Biochemist: The target is a DUF4180 domain-containing protein from Betaproteobacteria, possibly just one domain of it: MQQTGLIECRAGVQRLEQALELVALCGEHDAPRLLLLEDALPADFFELSSRFAGEFIQKLVNYRIAVAGVFADGNAHGERFGEYLREARHGRQFRAFDEREAALTWLAAQH

The starting design is a 74-residue minibinder: SNKLILLLEKEYKDEGKGAVVNASGTLVIDLDNKRGKLELSIEKKNASPEFVRRAAEDMIALAKRVFERAIRAN

Predicted structure:
């Protein structure tokens, strides 16, 4: 029985330590593909000076998890975060999307 | 509320038979009360009842492990 898996986080990220918890959950799922919905992410994620986004994403990709984030309006969180997202739209390990279906398509192509 | 909401998706294929099962489980974990709710949805194509049952059992076991790990971490 061949299988492939994905975890989508819809709500509940509040603390930076949850990055490693998500790594562990992806390990239980045997599917290193993670989709993050904007509504699951805390305010600090969108405040670049907090370093939350950088550290949270780095922990996930360090464990070779392909990560997609869905942000419906990339400018909704200010110009600095908008610049971060524009760079992330071309990321190889973490990639930003404005629609969920595009993110799922990209994740399905990852190993 | 202190809830973690996860969608667990898995595709199961039976080599050589064209059977496919797509399972989607929504797991809502109440971290404060240490309770979890799983809603499991299954779509199949050319899959025998036995293949579907094994996929469903695998998804339930996975959800339990995910729940237990999440509760342990908090």
């Amino acid at each position: 029985m061949q299988q492939t898996g994905l975890i989508e986080c819809r709500a509940g990220v509040q603390r930076l330590e949850q990055a490693l918890e998500l790594v562990a959950l992806c390990g239980e799922h045997d599917a290193p593909r993670l989709l993050l919905l904007e509504d699951a992410l805390p305010a600090d994620f969108f405040e670049l000076s907090s370093r939350f986004a950088g550290e949270f994403i780095q922990k996930l990709v360090n464990y070779r998890i392909a990560v997609a984030g869905v942000f419906a309006d990339g400018n909704a969180h200010g110009e600095r975060f908008g610049e971060y997202l524009r760079e992330a739209r071309h990321g190889r390990q973490f990639r930003a999307f404005d629609e969920r279906e595009a993110a799922l398509t990209w994740l399905a192509a990852q190993h | 509320s202190n809830k973690l909401i996860l969608l667990l998706e898995k595709e199961y294929k039976d080599e050589g038979k064209g059977a496919v099962v797509n399972a989607s489980g929504t797991l809502v974990i109440d971290l404060d009360n240490k309770r979890g709710k799983l809603e499991l949805s299954i779509e199949k194509k050319n899959a025998s009842p036995e293949f579907v049952r094994r996929a469903a059992e695998d998804m339930i076991a996975l959800a339990k492990r995910v729940f237990e790990r999440a509760i342990r971490a908090n």

Where do they meet?

Structural biologist: The binder's first strand pairs with the target strand running from Q2 to A11, through backbone hydrogen bonds. The binder's helix lies against a helical patch that includes target E21, A24, L25, E28 and H29. All structures and binding effects here are computed predictions, not experimental findings.

Biochemist: Each round is compared with the best design so far, the reference. What's the binding outcome of I5T with R65N?

Structural biologist: A predicted reduction, so the start remains the reference. On the binder strand, T5 keeps isoleucine's contacts with target R10 and A11. On the helix, N65 replaces a salt bridge to target E28 with a hydrogen bond. Losing that charge pair may be the cost, but neither substitution is tested alone.

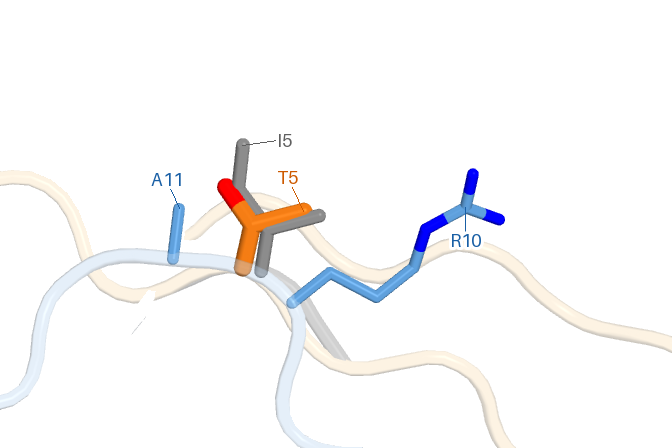
I5T beside target R10 and A11, with the old side chain gray, the new one orange and target residues blue. Each close-up shows one of several predicted models, with close polar atoms joined by dashes; the text goes by what most predictions agree on, which may be fewer bonds.

Biochemist: Is binding preserved in the L7F variant?

Structural biologist: Yes, essentially preserved in the prediction. Either strand residue pairs with the backbone of target E8 and rests against E8 and R10. The ring adds no evident benefit, and L7 stays.

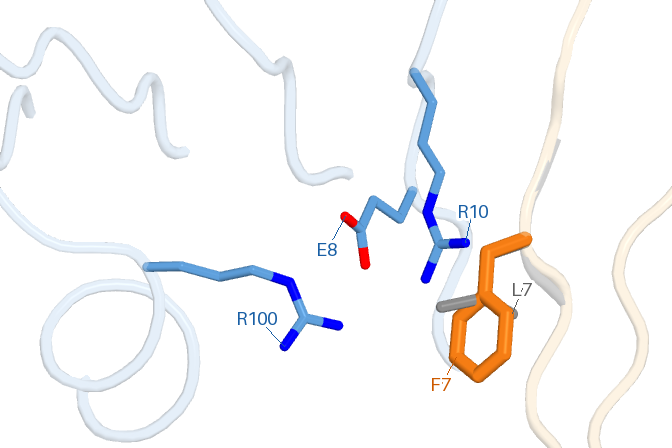
L7F with target E8, R10 and R100.

Biochemist: Verdict on E9M?

Structural biologist: Beneficial, by a large predicted margin. This strand position keeps its backbone hydrogen bonds to target L6 and H29, and methionine now also packs against L6. A nonpolar side chain probably suits that leucine much better than a carboxylate does. This variant becomes the reference.

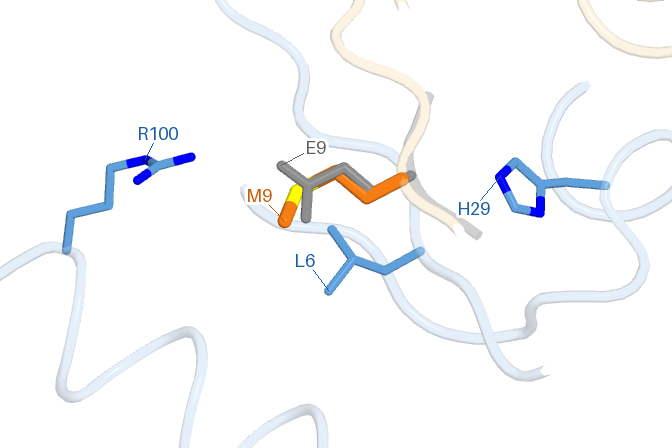
E9M with target L6, H29 and R100.

Biochemist: How do E15D and R69K alter the interaction?

Structural biologist: The predicted interaction is greatly diminished, and both are dropped. Binder loop residue 15 only grazes target Q2 either way. On the helix, K69 retains arginine's packing with target A24 and L25 and its salt bridge to E28, and also lies against E28. These contacts don't explain so large a loss.

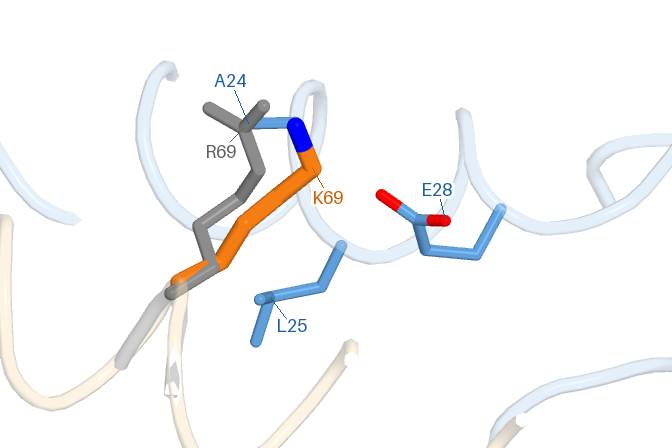
R69K with target A24, L25 and E28.

Biochemist: What's the binding outcome of I5E with T26L?

Structural biologist: A predicted improvement, and both join the reference. Binder E5 keeps the backbone pairing and packing with target R10 and A11 while adding a salt bridge to R10. On the second strand, L26 brushes that arginine, where threonine has no lasting contact. Charge complementarity is a plausible reason, though the credit can't be divided.

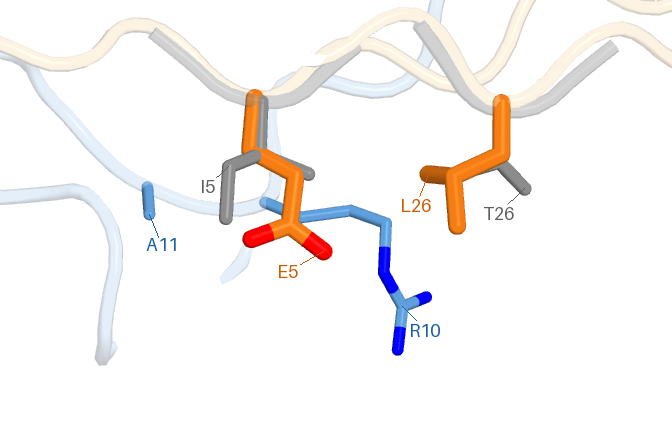
I5E and T26L with target R10 and A11.

Biochemist: Is binding preserved with K3T and K13S?

Structural biologist: Yes, modelled binding is about the same, and neither is kept. At one end of the binder strand, residue 3 still hardly reaches target A11 and G12. At the other, S13 pairs with target Q2 through the backbone, which needs no lysine side chain.

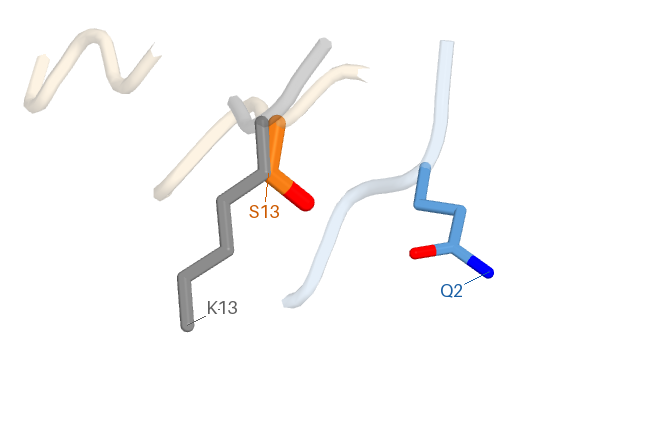
K13S with target Q2.

Biochemist: Verdict on L7P with L8V?

Structural biologist: Strongly detrimental in the prediction, so the reference stands. There, binder L7 pairs with and rests against target E8, while binder L8 lies against target I7. The variant can't be placed reliably on the target, so its contacts are unknown. Proline lacks the backbone amide hydrogen used in strand pairing and could disrupt the middle of this strand, although the smaller valine may contribute too.

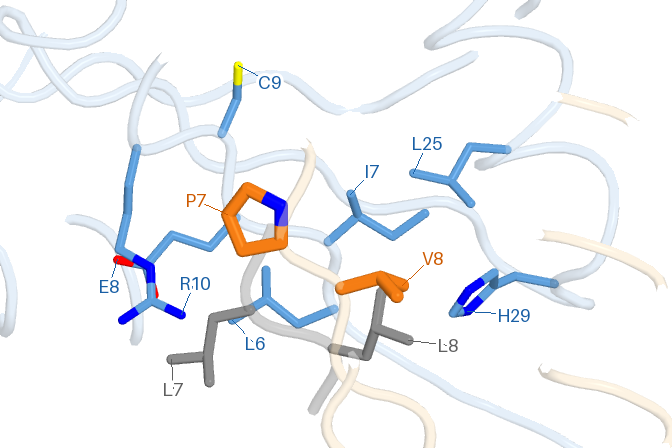
L7P and L8V with target L6, I7, E8, C9, R10, L25 and H29.

Biochemist: How does R54E alter the interaction?

Structural biologist: It leaves the predicted interaction essentially unaltered, so R54 stays. Both side chains reach from the binder helix to target M1, suggesting that charge matters little to this contact. The backbone hydrogen bond from binder M9 to target H29, which comes and goes between models, reappears without evident benefit.

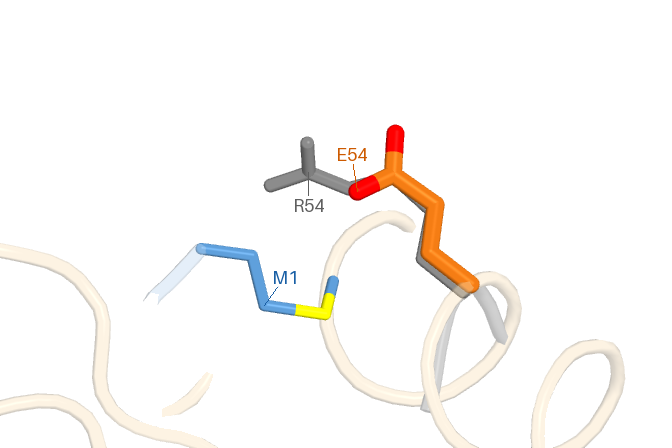
R54E with target M1.

Biochemist: What's the binding outcome of L31K with F51M?

Structural biologist: No meaningful shift is predicted, and neither is carried forward. In a binder loop, L31 only skims target Q18, whereas K31 forms a salt bridge with target E21 but also sits near the positive R15. Attraction and repulsion may offset each other. On the helix, M51 meets target M1 as phenylalanine does. Elsewhere, binder R54 loses its contact with M1, and binder N74 its hydrogen bond to R15.

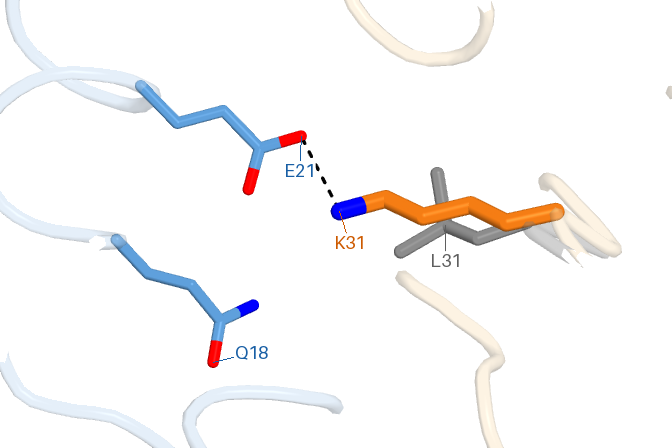
L31K with target Q18 and E21.

Biochemist: Is binding preserved with E11R and N74Q?

Structural biologist: Yes, essentially preserved in the model, and the reference is unchanged. Binder strand residue 11 pairs with the backbone of target T4 whichever charge it carries. At the binder's C terminus, Q74 gives up asparagine's hydrogen bond to target R15 and only grazes R15 and E21, while binder M9 regains its bond to target H29. The terminal hydrogen bond appears dispensable.

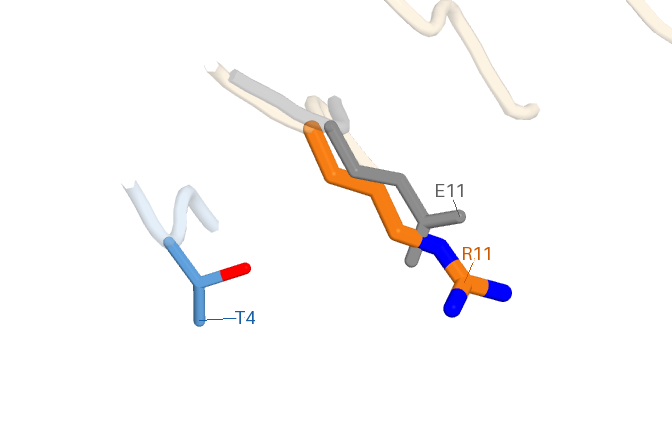
E11R with target T4.

Biochemist: Verdict on M9L?

Structural biologist: Neutral in the prediction, so M9 stays. Leucine keeps both the strand pairing and the packing with target L6, and makes the backbone hydrogen bond to H29. Since leucine and methionine fare alike and glutamate much worse, this position seems to need a nonpolar side chain more than one particular shape.

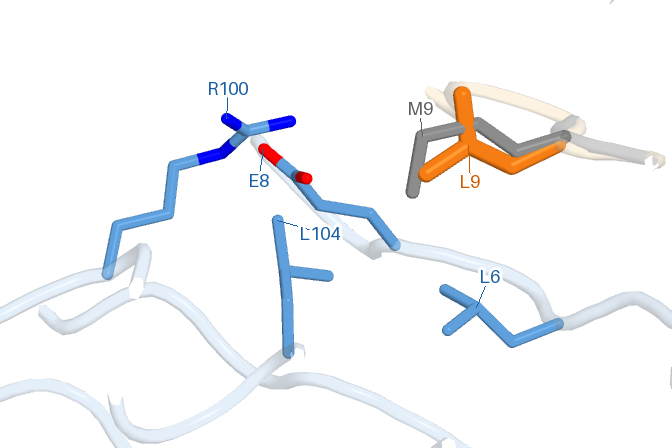
M9L with target L6, E8, R100 and L104.

Biochemist: How do K3H and L8I alter the interaction?

Structural biologist: The computed interaction is diminished, and both are dropped. Binder residue 3 remains at the fringe, just reaching target A11 and G12. Further along the strand, binder L8 rests against target I7, but the isoleucine replacing it meets target H29 instead. Branching closer to the backbone may spoil the fit against I7. That seems the likelier cause, though this round doesn't isolate it.

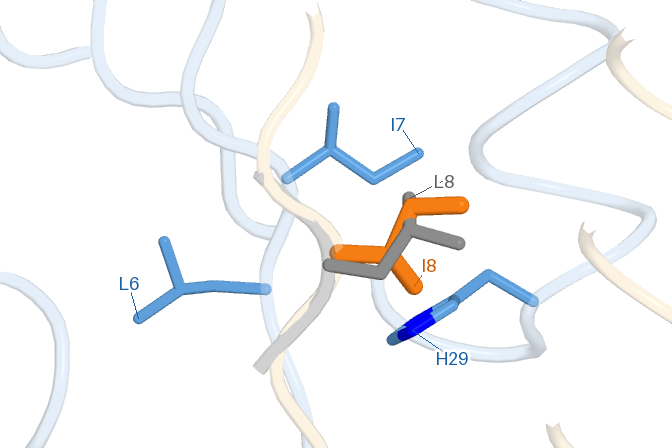
L8I with target L6, I7 and H29.

Biochemist: What's the binding outcome of R54K with V66K?

Structural biologist: A predicted reduction, so neither helix substitution is kept. Binder K54 still touches target M1. Binder V66 sits against target L25 and E28, whereas K66 keeps only L25. Nearby, binder L62 gains contact with L25, but R69 loses its packing against A24 and L25, and binder L6 parts from target I7. A long, charged side chain at 66 may unsettle this largely nonpolar patch, though a share for K54 can't be excluded.

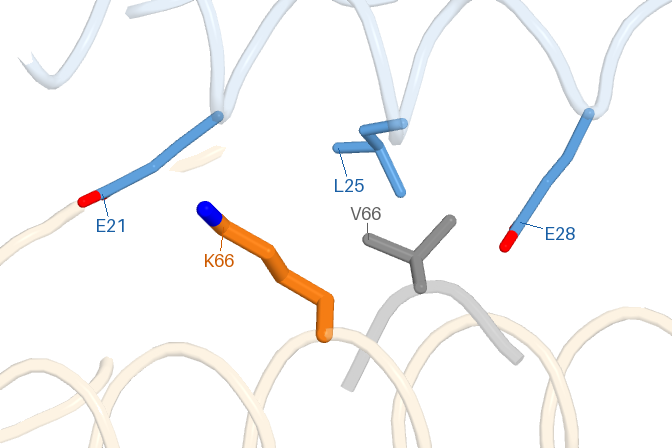
V66K with target E21, L25 and E28.

Biochemist: Is binding preserved with S1H and K3L?

Structural biologist: Yes, predicted binding is about level, and the reference stands. At the binder's N terminus, S1 makes a backbone hydrogen bond to target Q14, which H1 merely brushes. L3 is as marginal as lysine beside target A11 and G12, and binder M9 again picks up its bond to target H29. This tip of the binder seems to contribute little.

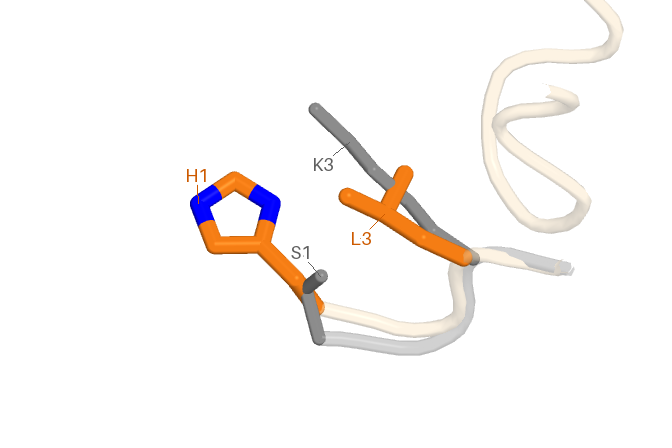
K3L and S1H, with no target residue near enough to be drawn.

Biochemist: Verdict on E11L with L62S?

Structural biologist: Beneficial in the prediction, and both enter the reference. On the binder strand, L11 keeps the backbone pairing with target T4. On the helix, L62 lies against target E28 and H29, whereas S62 hydrogen-bonds to the E28 backbone and to H29. That histidine also gains packing from binder M59 and V66 and the backbone bond from M9, while binder N74 loses its bond to target R15. A small polar residue may let the helix settle around H29, but the two substitutions aren't tested separately.

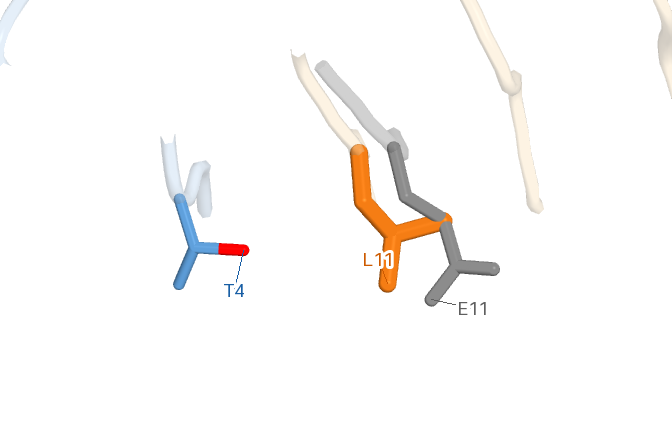
E11L with target T4.

Biochemist: How does F51Y alter the interaction?

Structural biologist: It leaves the modelled interaction much as it is, so F51 stays. Either ring on the binder helix rests against target M1, and in the variant binder A55 touches M1 too. Neither that contact nor the added hydroxyl brings an evident gain.

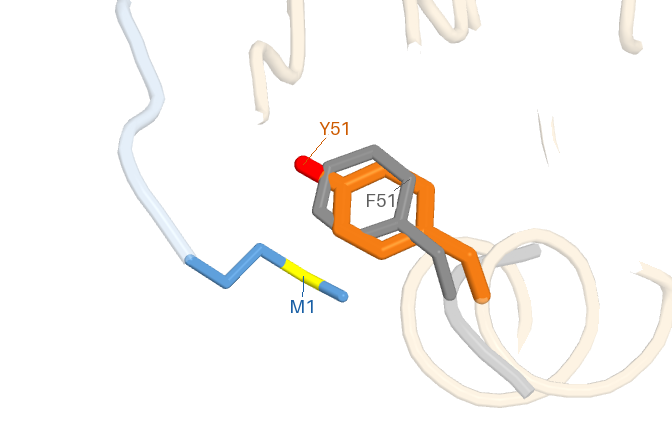
F51Y with target M1.

Biochemist: What's the binding outcome of L7R with N22R?

Structural biologist: A large predicted reduction, and both are dropped. In the reference, binder L7 pairs with and lies against target E8, while N22, on the second strand, has no consistent contact with the target. The variant has no dependable bound arrangement from which to read new contacts. An arginine at 7 might be repelled by target R10 and R100 despite the nearby E8, or the two arginines might disturb the binder's own sheet. Both ideas are conjecture.

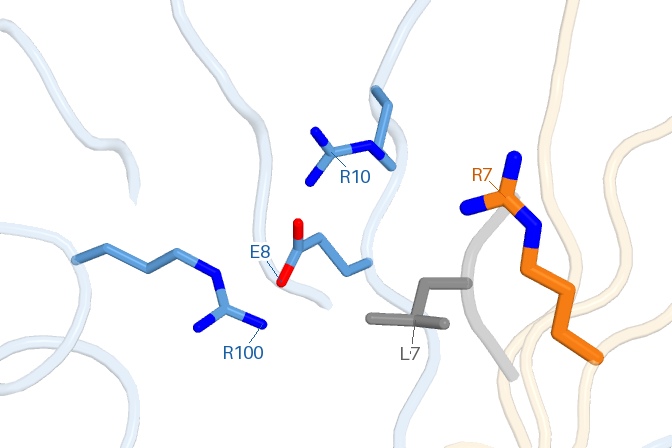
L7R, with the variant laid onto the reference's pose, beside target E8, R10 and R100.

Biochemist: Is binding preserved with L8H and L11E?

Structural biologist: No, predicted binding is greatly reduced, and the reference holds. Binder H8 still lies against target I7 and H29 and adds a hydrogen bond to H29, while S62 gains one to target E28. However, binder M9 loses its bond to H29, M59 loses its packing there, and binder L6 parts from target I7. A polar ring may fit poorly where leucine sits between the target's strand and helix. Residue 11 keeps its pairing with target T4, but restoring glutamate undoes half of an earlier favorable pair and may also carry a cost.

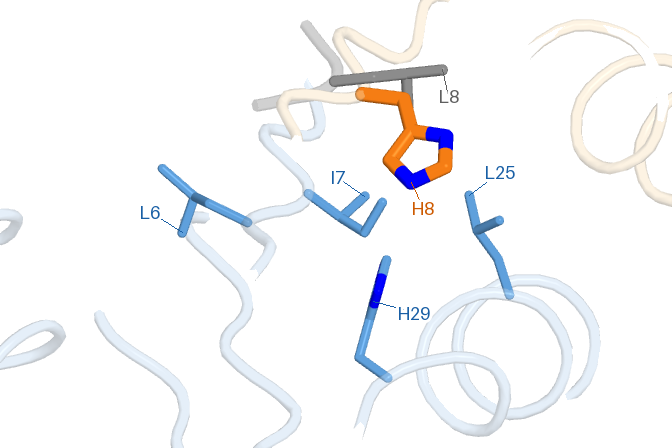
L8H with target L6, I7, L25 and H29.

Biochemist: Which design ranks best overall?

Structural biologist: The one carrying I5E, E9M, E11L, T26L and L62S. Its predicted binding is far better than the start's, and its interface is modelled with confidence. Its sequence is: SNKLELLLMKLYKDEGKGAVVNASGLLVIDLDNKRGKLELSIEKKNASPEFVRRAAEDMIASAKRVFERAIRAN

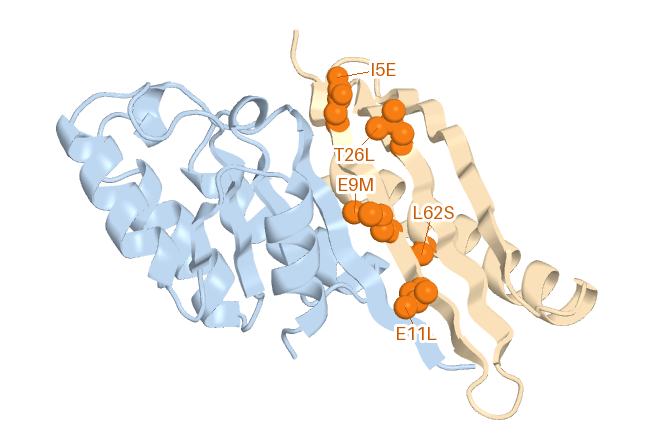
The whole final complex, with the target pale blue, the binder pale orange and the side chains that differ from the start as orange spheres.

Biochemist: So what does this target want from a binder?

Structural biologist: The predictions favor an unbroken strand whose residues 5, 7, 9, 11 and 13 pair with the target's backbone. The clearest side-chain preference is for methionine or leucine at 9, against target L6. Leucine or phenylalanine serves at 7, and leucine is favored at 8, against target I7 and H29. Glutamate at 5 with leucine at 26 is favored near target R10, although that salt bridge is absent from the final model.

On the binder helix, the predictions favor serine at 62, bonding to target E28 and H29, in combination with leucine at strand position 11. They also favor keeping valine at 66 against target L25, and arginines at 65 and 69 paired with E28. Binder positions 1, 3, 13, 31, 51, 54 and 74 each accept at least one substitution with little predicted effect.

The changes to avoid are glutamate at 9 and, less certainly because each comes with a second substitution, proline or arginine at 7, valine, isoleucine or histidine at 8, asparagine at 65, and lysine at 66 or 69.